# Mutating an antibody interface against a bacterial COP-associated protein

The starting design was an antibody Fv modelled against a bacterial COP-associated protein, with its heavy chain over the target's helices and adjoining loops and its light chain reaching the C-terminus. The structures and binding effects reported here all came from computation, not experiment.

Target: MKTLKIKGMSCQHCVKSVKKALEEIEGISNVAVDLQTGEATFEETRPVDGSIIREKIQKAGYELG

Starting design: VH: QVQLVQSGAEVKKPGSSVKVSCKASGGTFEGGLLSWVRQAPGQGLEWMGWIRPHHGDANYAQKFQGRVIITADESSNTAYMELNSLKSEDTAVYYCAKRVFTETYSGGYTTYKIRDIWGQGTMVTVSS VL: DIVLTQTPLSLPVSLGDQASISCRSSQSLEDSFGENSLHWYLQKPGQSPKLLIYKASNRASGVPDRFSGSGSGTDFTLKISRVEAEDLGVYFCSQTWDINPITFGAGTKLELK

Folding the sequences together gives this model.
């Protein structure tokens, strides 16, 4: 299980968008996003390059903490 | 290629409002942020706020809170910035800007090329 | 708000000179993956700003290799190895580490002596 800090989330719509963005990455599963803490948690079924994660989050309109 | 095309120049009286449009041409708004930035004559860049066009949620700089409304209409690929209660200090060029991610497939992975696009700017002059 | 301080504010040069512009941030712009959300723009007279460097050191598409960006954390530098006439204008740094709000430096005017 890995945890990411996501900046720029302000509502439940943001939670859904971040969850969708992470779920689109091959090798990521069991995504949960918590608006109050600004954290996303997930499992890697295979190693995923952090640059791919960063780009997906940034494309969705957010930033990594 | 996506371009941002803004509405034409406006001359306004103090106390009135202005609504500037920003249309995506040659593509659609993708995910991400569309920002509004202004530049008073001879001055630097001042961020006003952004919108996520797919969501409609917006965030504003504290200086403009209560006076600015940023909206987007996905069906027309157009974003809007409305500034109310205009003052002479609001005389500026107003820009919309967006970071664009282009998918590239390499080595079995998706990666992204990054570009910024800026509208041509809209001069808003506030004078009595 | 994250404050970006550019130095110098004015940089007179001769064509062919090397130029160096500094941007200092009031806090670190580095994320947990080591990436710095600091970007450089050039605005030529009468034009919109154009992205030159994103994330501290990556050249945007179409930007000549005489432009380079470096730095991390709080201190960033834009260098031009040999200034050409088309490089004249105002250079801004900008940060997206915190998008509430996004902020800009005050600008550095690159101009002929």
């Amino acid at each position: 299980m890995k945890t990411l800090k996501i900046k720029g989330m302000s509502c439940q719509h943001c939670v859904k968008s971040v969850k969708k963005a992470l779920e689109e990455i091959e090798g990521i599963s069991n995504v949960a996003v918590d608006l109050q803490t600004g954290e996303a948690t997930f499992e890697e079924t295979r190693p995923v390059d952090g640059s791919i994660i960063r780009e997906k989050i940034q494309k969705a309109g957010y930033e990594l903490g | 290629q996506v371009q941002l095309v803004q509405s034409g120049a406006e001359v306004k009286k103090p106390g009135s409002s202005v609504k500037v449009s920003c249309k995506a041409s040659g593509g659609t708004f993708e995910g991400g942020l569309l920002s509004w930035v202004r530049q008073a004559p001879g001055q630097g860049l001042e961020w006003m706020g952004w919108i996520r066009p797919h969501h409609g949620d917006a965030n504003y700089a504290q200086k403009f809170q209560g006076r600015v409304i940023i909206t987007a209409d996905e069906s027309s690929n157009t974003a809007y910035m409305e500034l109310n209660s205009l003052k002479s200090e609001d005389t500026a060029v107003y820009y919309c800007a967006k970071r664009v991610f282009t998918e590239t497939y390499s080595g079995g992975y998706t990666t992204y090329k990054i570009r910024d696009i800026w509208g041509q700017g809209t001069m808003v002059t506030v004078s009595s | 708000d994250i404050v970006l301080t550019q130095t110098p504010l004015s940089l007179p040069v001769s064509l062919g000179d090397q130029a160096s512009i500094s941007c200092r941030s009031s806090q670190s712009l580095e994320d947990s993956f080591g990436e710095n959300s600091l970007h450089w723009y050039l605005q030529k007279p009468g034009q919109s700003p154009k992205l030159l460097i994103y994330k501290a050191s990556n050249r945007a598409s179409g930007v000549p290799d005489r432009f380079s960006g470096s730095g991390s954390g709080t201190d960033f530098t834009l260098k031009i190895s040999r200034v050409e006439a088309e490089d004249l204008g105002v250079y801004f740094c900008s940060q997206t580490w915190d998008i509430n709000p996004i902020t800009f430096g005050a600008g550095t005017k690159l101009e002929l002596k």

Residues are numbered sequentially along each chain, without an antibody numbering scheme. Heavy CDR-H1 and CDR-H2 met the target around K59–Y62, G8 and H13, while CDR-H3 lay against helical E55, Q58 and K59. Light CDR-L1 covered target L4, R54, L64 and G65, CDR-L2 reached Q58, and CDR-L3 met K7 and G8. Each candidate was made from, and compared with, the best design so far, called the working design.

## 1. Heavy G32T

Heavy G32, in CDR-H1, formed a backbone-to-backbone hydrogen bond with target K59. The predicted change in binding for G32T was a decrease. No reliable pose emerged, but such a close backbone approach may leave little room for a side chain.

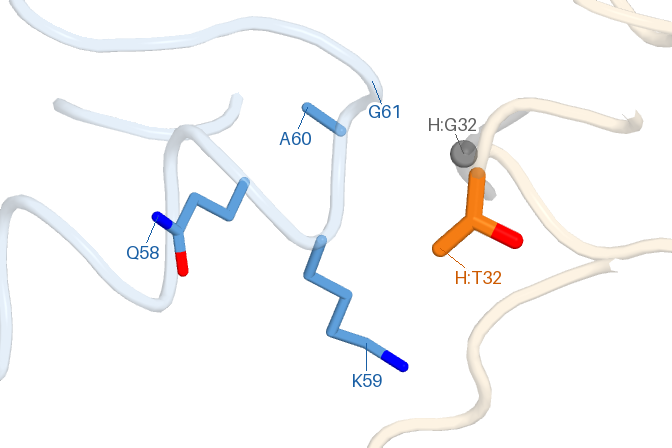
Heavy G32T beside target Q58–G61, with the old side chain gray, the new one orange and target residues blue. Throughout, dashed lines are the polar contacts of just the one model drawn; the text follows the consensus of the predictions, so the two can differ.

## 2. Heavy D57L/T110H

Heavy D57 (CDR-H2) grazed target S10 and C14, and heavy T110 (CDR-H3) grazed target I52. Following D57L/T110H, the target was predicted to be bound less well than by the working design. The pose was uncertain, and these faint contacts did not explain the loss.

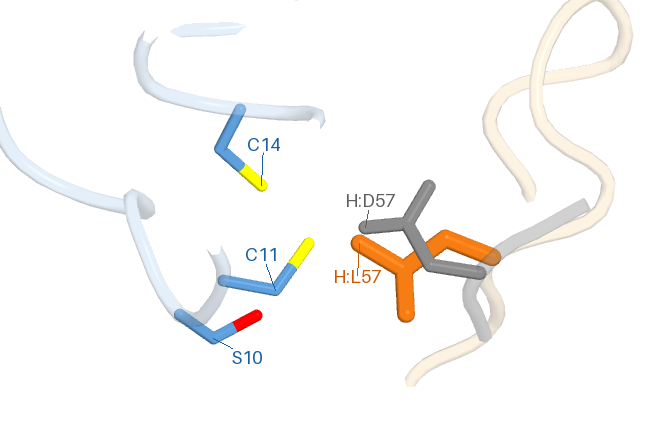
Heavy D57L beside target S10, C11 and C14.

## 3. Heavy R52N with light F33Y

Heavy R52 (CDR-H2) hydrogen-bonded to the backbone of target G8 and G61 and rested on Y62. Light F33 (CDR-L1) packed against target L4, G50 and L64. The pair was predicted to be detrimental to binding, and gave no dependable pose. Asparagine may be too short to bridge both glycines, although neither mutation was isolated.

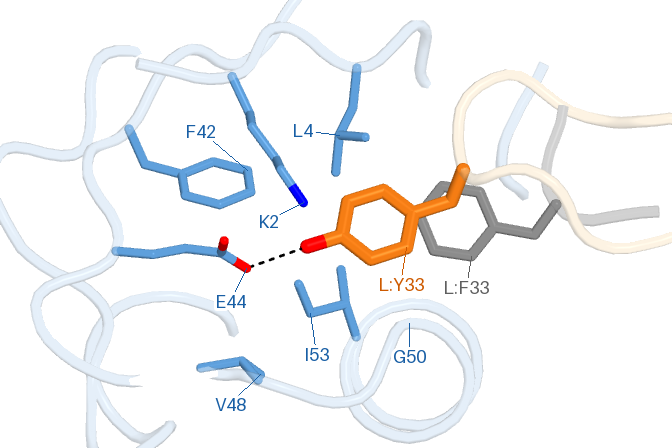
Light F33Y near target L4, F42, G50 and I53.

## 4. Heavy R52M with light E35W

These mutations replaced heavy R52, which bridged the two target glycines, and light E35 (CDR-L1), which formed a salt bridge with target R54. As a result, predicted affinity fell. The complex could not be placed confidently. Methionine lacks arginine's hydrogen-bond donors and tryptophan lacks glutamate's charge, so either could have been responsible.

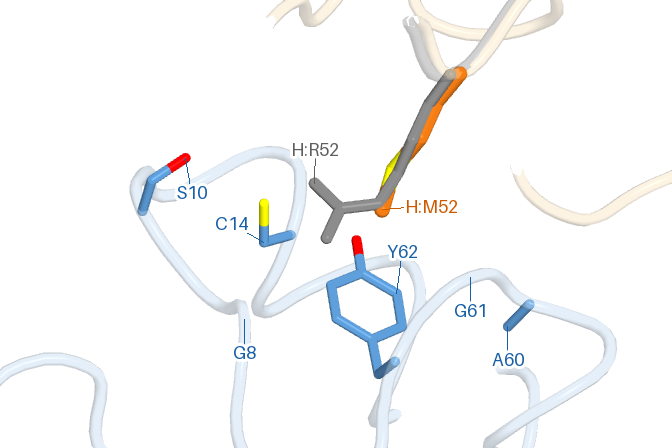
Heavy R52M, overlaid on the earlier pose, near target G8, G61 and Y62.

## 5. Light F33Y/W97F

Light F33 lay on the hydrophobic patch around target L4 and L64. Light W97 (CDR-L3) packed on target K7 and made a backbone hydrogen bond to it. Computed binding increased, and this candidate became the working design.

Light Y33 retained the old contacts and added target I53, while light F97 still packed on K7, without the hydrogen bond. Wider coverage of the patch may have helped, though the two effects could not be separated. The result also cast suspicion on heavy R52N in candidate 3.

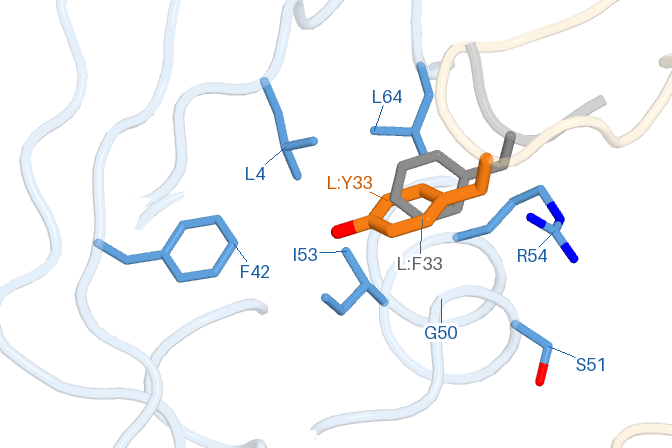
Light F33Y near target L4, G50, I53, R54 and L64.

## 6. Heavy R52Y with light F97D

Heavy R52 held the target's G8 and G61 loops, and light F97 lay along target K7. Following these mutations, the target was expected to be bound far more weakly, and no credible pose was found. Tyrosine probably could not reproduce arginine's hydrogen bonds, and aspartate, though complementary to lysine in charge, offered little packing surface.

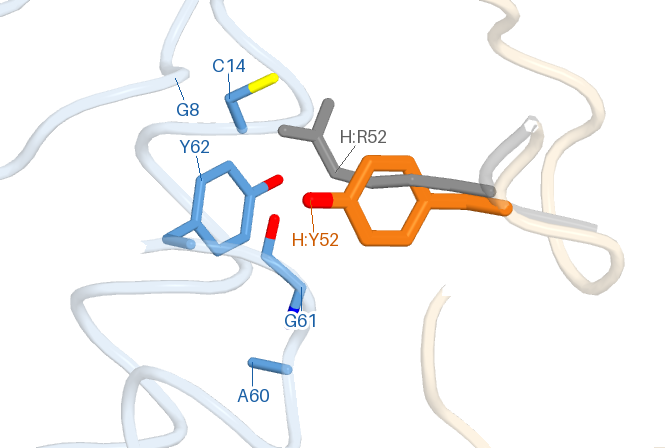
Heavy R52Y, overlaid on the earlier pose, near target G8, G61 and Y62.

## 7. Heavy G32M/F101Y

Heavy G32 bonded to the backbone of target K59, while heavy F101 (CDR-H3) packed on target Q58 and K59. The combination was modelled as detrimental to binding and left the pose unresolved. Together with G32T, it suggested that heavy position 32 did not readily accept a side chain.

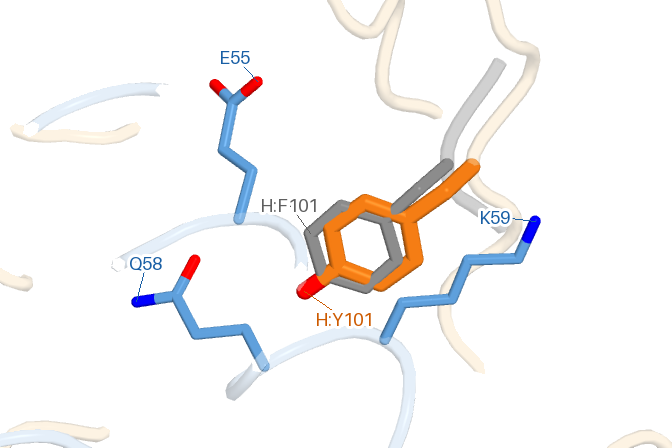
Heavy F101Y beside target E55, Q58 and K59.

## 8. Heavy F101Y with light D31T

Heavy F101 rested on target Q58 and K59. Light D31 (CDR-L1), originally paired with target R54, by now packed on L64. With these mutations predicted affinity rose, and both were carried forward.

Heavy Y101 kept the same partners, and light T31 had no steady contact. Elsewhere, heavy E103 gained a salt bridge with target K56, heavy H55 reached target C14, and light Y33 exchanged target G50 for R54. Light K55 also no longer lay close to the like-charged target R54. The benefit may therefore have come from a better overall charge fit, attributable to neither mutation alone.

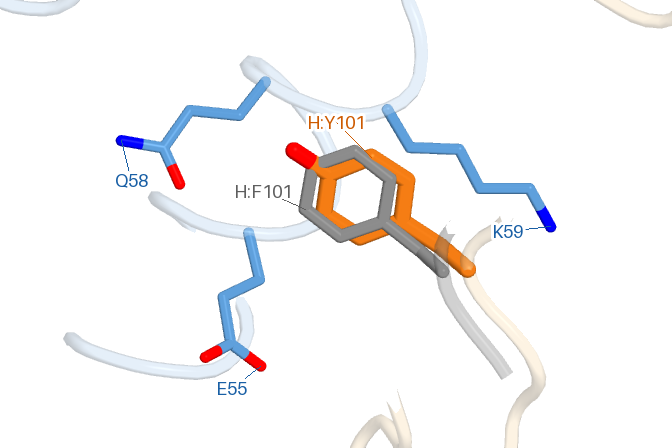
Heavy F101Y beside target E55, Q58 and K59.

## 9. Heavy L33I/Y101N

Heavy L33 (CDR-H1) packed against target G61, and heavy Y101 covered target Q58 and K59. The computed change in binding was a large decrease, with no trustworthy pose. Asparagine removed the ring that lay across those long side chains, and isoleucine's branching near the backbone may also have fitted poorly.

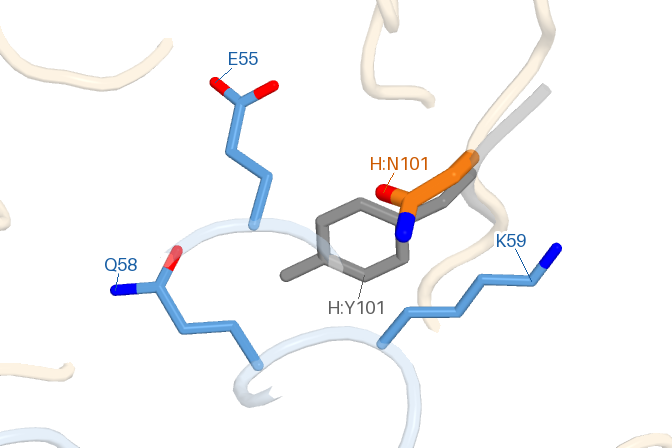
Heavy Y101N, overlaid on the earlier pose, beside target E55, Q58 and K59.

## 10. Heavy R52Y/Y101M

This candidate altered both the heavy arginine linking target G8 and G61 and the heavy tyrosine on target Q58 and K59. The target was predicted to be bound much less well than by the working design. No pose was reliable enough to interpret, but the loss of backbone hydrogen bonds and of a flat packing surface could each have contributed.

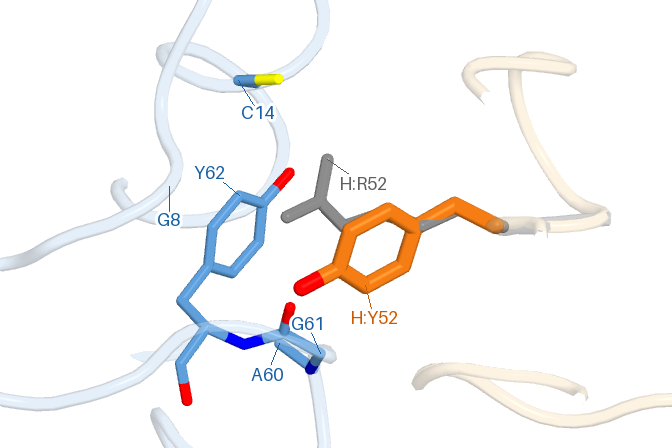
Heavy R52Y, overlaid on the earlier pose, near target G8, G61 and Y62.

## 11. Heavy Y112R

Heavy Y112 (CDR-H3) packed against target E55. Y112R was predicted to be strongly detrimental to binding, and the pose became uncertain. Although arginine could in principle pair with glutamate, the site seemed to favor a ring, perhaps also because target K56 and K59 would repel a positive charge.

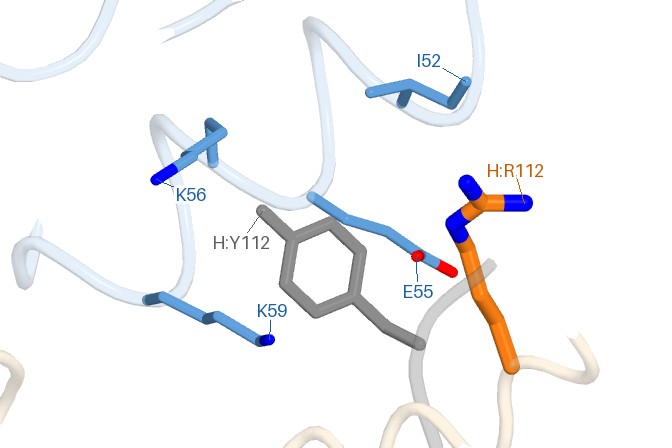
Heavy Y112R near target I52, E55, K56 and K59.

## 12. Heavy Y112H with light Y33L

Heavy Y112 lay on target E55. Light Y33 packed on target L4, R54 and L64 and hydrogen-bonded to the K5 backbone. Their replacement lowered the modelled affinity.

The pose shifted. Heavy H112 kept its packing and added a hydrogen bond to target E55, while light L33 touched target L4, G50 and L64 but lost R54 and K5. Heavy E103 lost its salt bridge, heavy H55 left target C14, and light E35 stopped packing on target R54. New contacts from heavy R52 to target G61 and light T31 to target L64 and G65 apparently did not compensate.

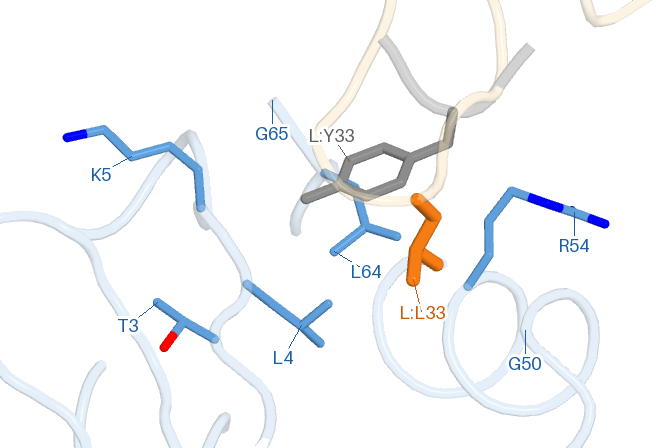
Light Y33L near target L4, K5, G50, R54 and L64.

## 13. Heavy G31F with light Y33R

Heavy G31 (CDR-H1) only brushed target K59, whereas light Y33 covered the target's L4 and L64 patch. Predicted binding decreased sharply, without a dependable pose. Arginine would put a positive charge on a hydrophobic surface beside target R54, and phenylalanine might crowd the heavy loop.

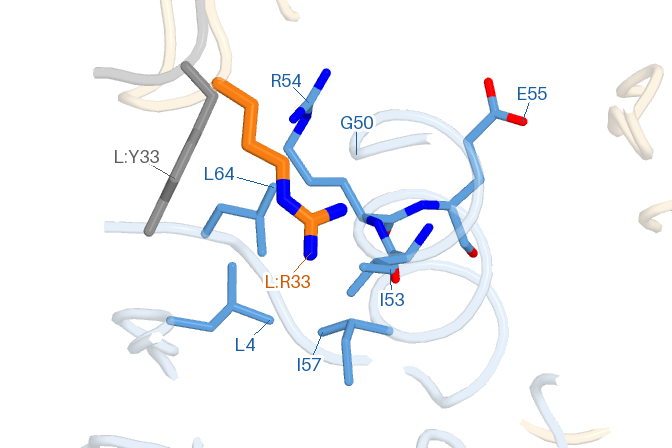
Light Y33R, overlaid on the earlier pose, near target L4, R54 and L64.

## 14. Heavy Y101L

Here heavy Y101, on target Q58 and K59, was mutated alone. Following Y101L, the target was expected to be bound far less well, and the complex could not be positioned reliably. Hydrophobicity was evidently insufficient. Alongside the asparagine and methionine candidates, this pointed to a need for an aromatic ring.

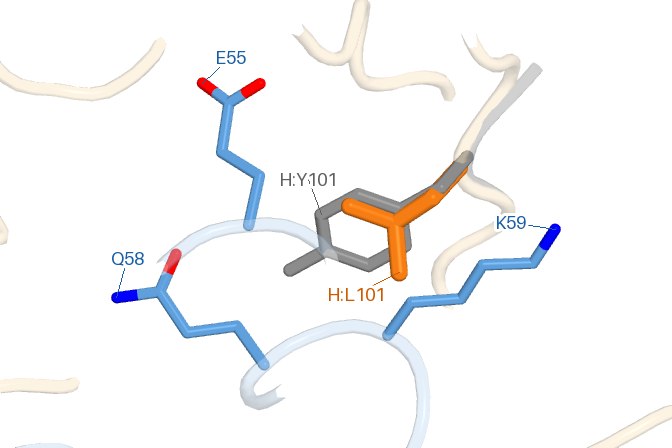
Heavy Y101L, overlaid on the earlier pose, beside target E55, Q58 and K59.

## 15. Heavy R52N/Y112R

Heavy R52 bonded to target G8 and G61, and heavy Y112 packed on target E55. The pair was computed to be highly detrimental to binding and gave no convincing pose. Y112R alone had caused a large loss, so this revealed little about R52N.

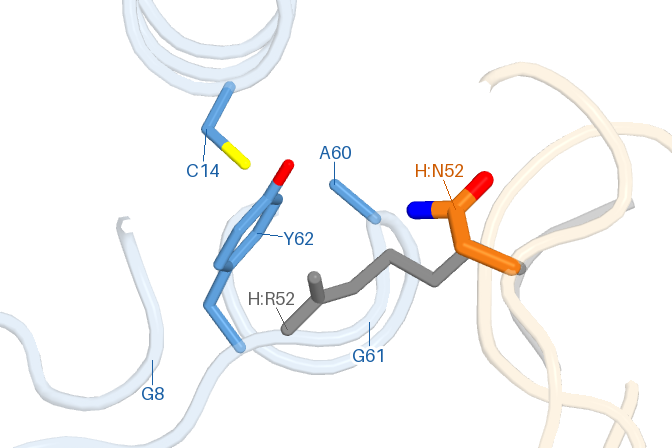
Heavy R52N, overlaid on the earlier pose, near target G8, G61 and Y62.

## 16. Light K55S/I99Y

Light K55 (CDR-L2) formed a salt bridge with target E55 and a hydrogen bond with Q58. Light I99 (CDR-L3) scarcely met target E63. As a result of K55S/I99Y, much predicted affinity was lost, and the pose was indeterminate. Serine, short and uncharged, probably could not replace either lysine interaction, although the bulkier tyrosine may have contributed.

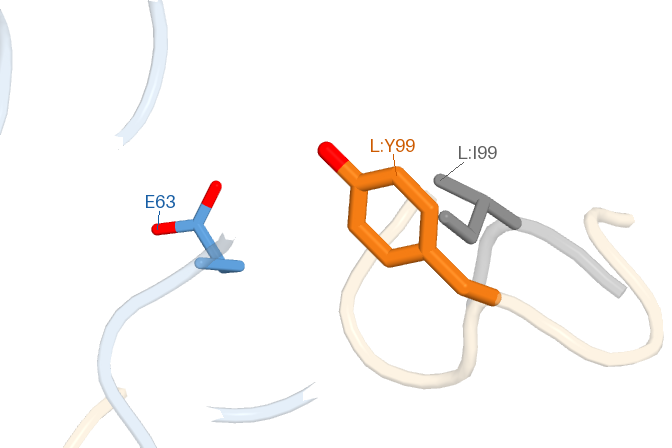
Light I99Y near target E63.

## 17. Heavy H55V with light Y54R

Heavy H55 (CDR-H2) hydrogen-bonded to target H13 and S17 and packed on H13 and C14. Light Y54, a framework residue, had no steady contact. The predicted change in binding was an increase, and this candidate became the working design.

Light R54 formed a salt bridge with target E55, while heavy V55 kept only the packing on target H13. Heavy D57 gained a hydrogen bond to target S10, and heavy R52 now packed on target G61. These gains plausibly outweighed the lost histidine bonds, though neither mutation was isolated.

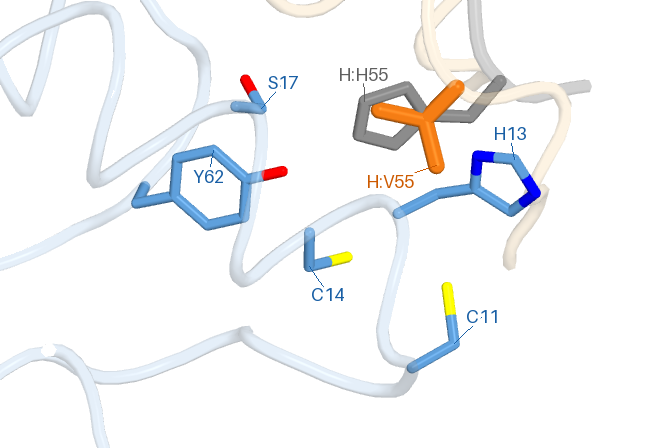
Heavy H55V near target C11, H13, C14, S17 and Y62.

## 18. Light S37G

Light S37 (CDR-L1) made only marginal contact with target E63. Following S37G, the target was predicted to be bound better, and the mutation was kept. Glycine made no steady contact, so the contacts did not explain the gain; it may have let the loop settle differently.

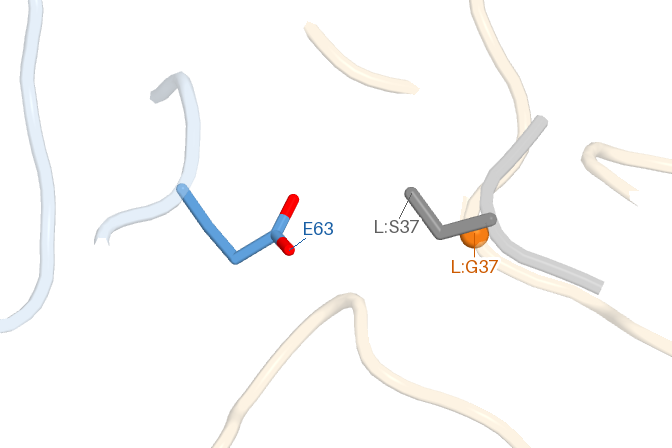
Light S37G near target E63.

## What the predictions favor against this target

Candidate 18 was the best overall, carrying heavy H55V/F101Y and light D31T/F33Y/S37G/Y54R/W97F. Its interface was modelled confidently, and it was predicted to bind far better than the starting design.

Final design: VH: QVQLVQSGAEVKKPGSSVKVSCKASGGTFEGGLLSWVRQAPGQGLEWMGWIRPHVGDANYAQKFQGRVIITADESSNTAYMELNSLKSEDTAVYYCAKRVYTETYSGGYTTYKIRDIWGQGTMVTVSS VL: DIVLTQTPLSLPVSLGDQASISCRSSQSLETSYGENGLHWYLQKPGQSPKLLIRKASNRASGVPDRFSGSGSGTDFTLKISRVEAEDLGVYFCSQTFDINPITFGAGTKLELK

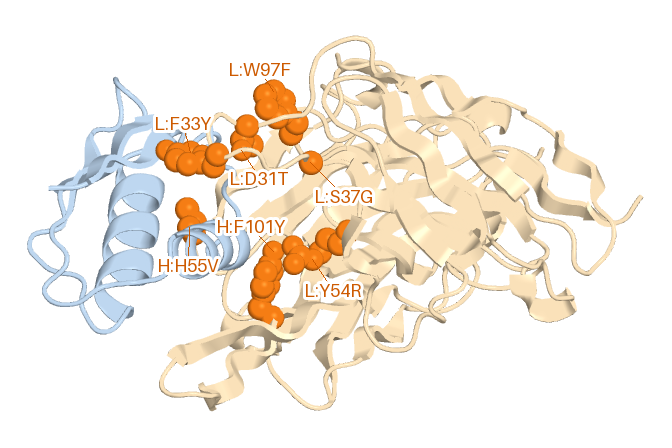
The final complex, with the target pale blue, the binder pale orange and side chains that differ from the start as orange spheres.

The predictions favored aromatic rings at heavy 101 and 112, against the target's E55–K59 helix, and tyrosine at light 33, on the target's L4 and L64 patch. They also favored glycine at heavy 32, against the target backbone, and arginine at heavy 52, bridging target G8 and G61. Complementary charges surrounded these contacts: light R54 and K55 met target E55, light E35 met target R54, and heavy E103 met target K56. Valine at heavy 55 and phenylalanine at light 97 were accommodated, and glycine was preferred to serine at light 37.

The clearest changes to avoid, each predicted to weaken binding on its own, were threonine at heavy 32, leucine at heavy 101 and arginine at heavy 112. Replacing heavy R52, light E35 or light K55, or putting a non-aromatic residue at light 33 or 97, was also disfavored, although that evidence came only from paired mutations.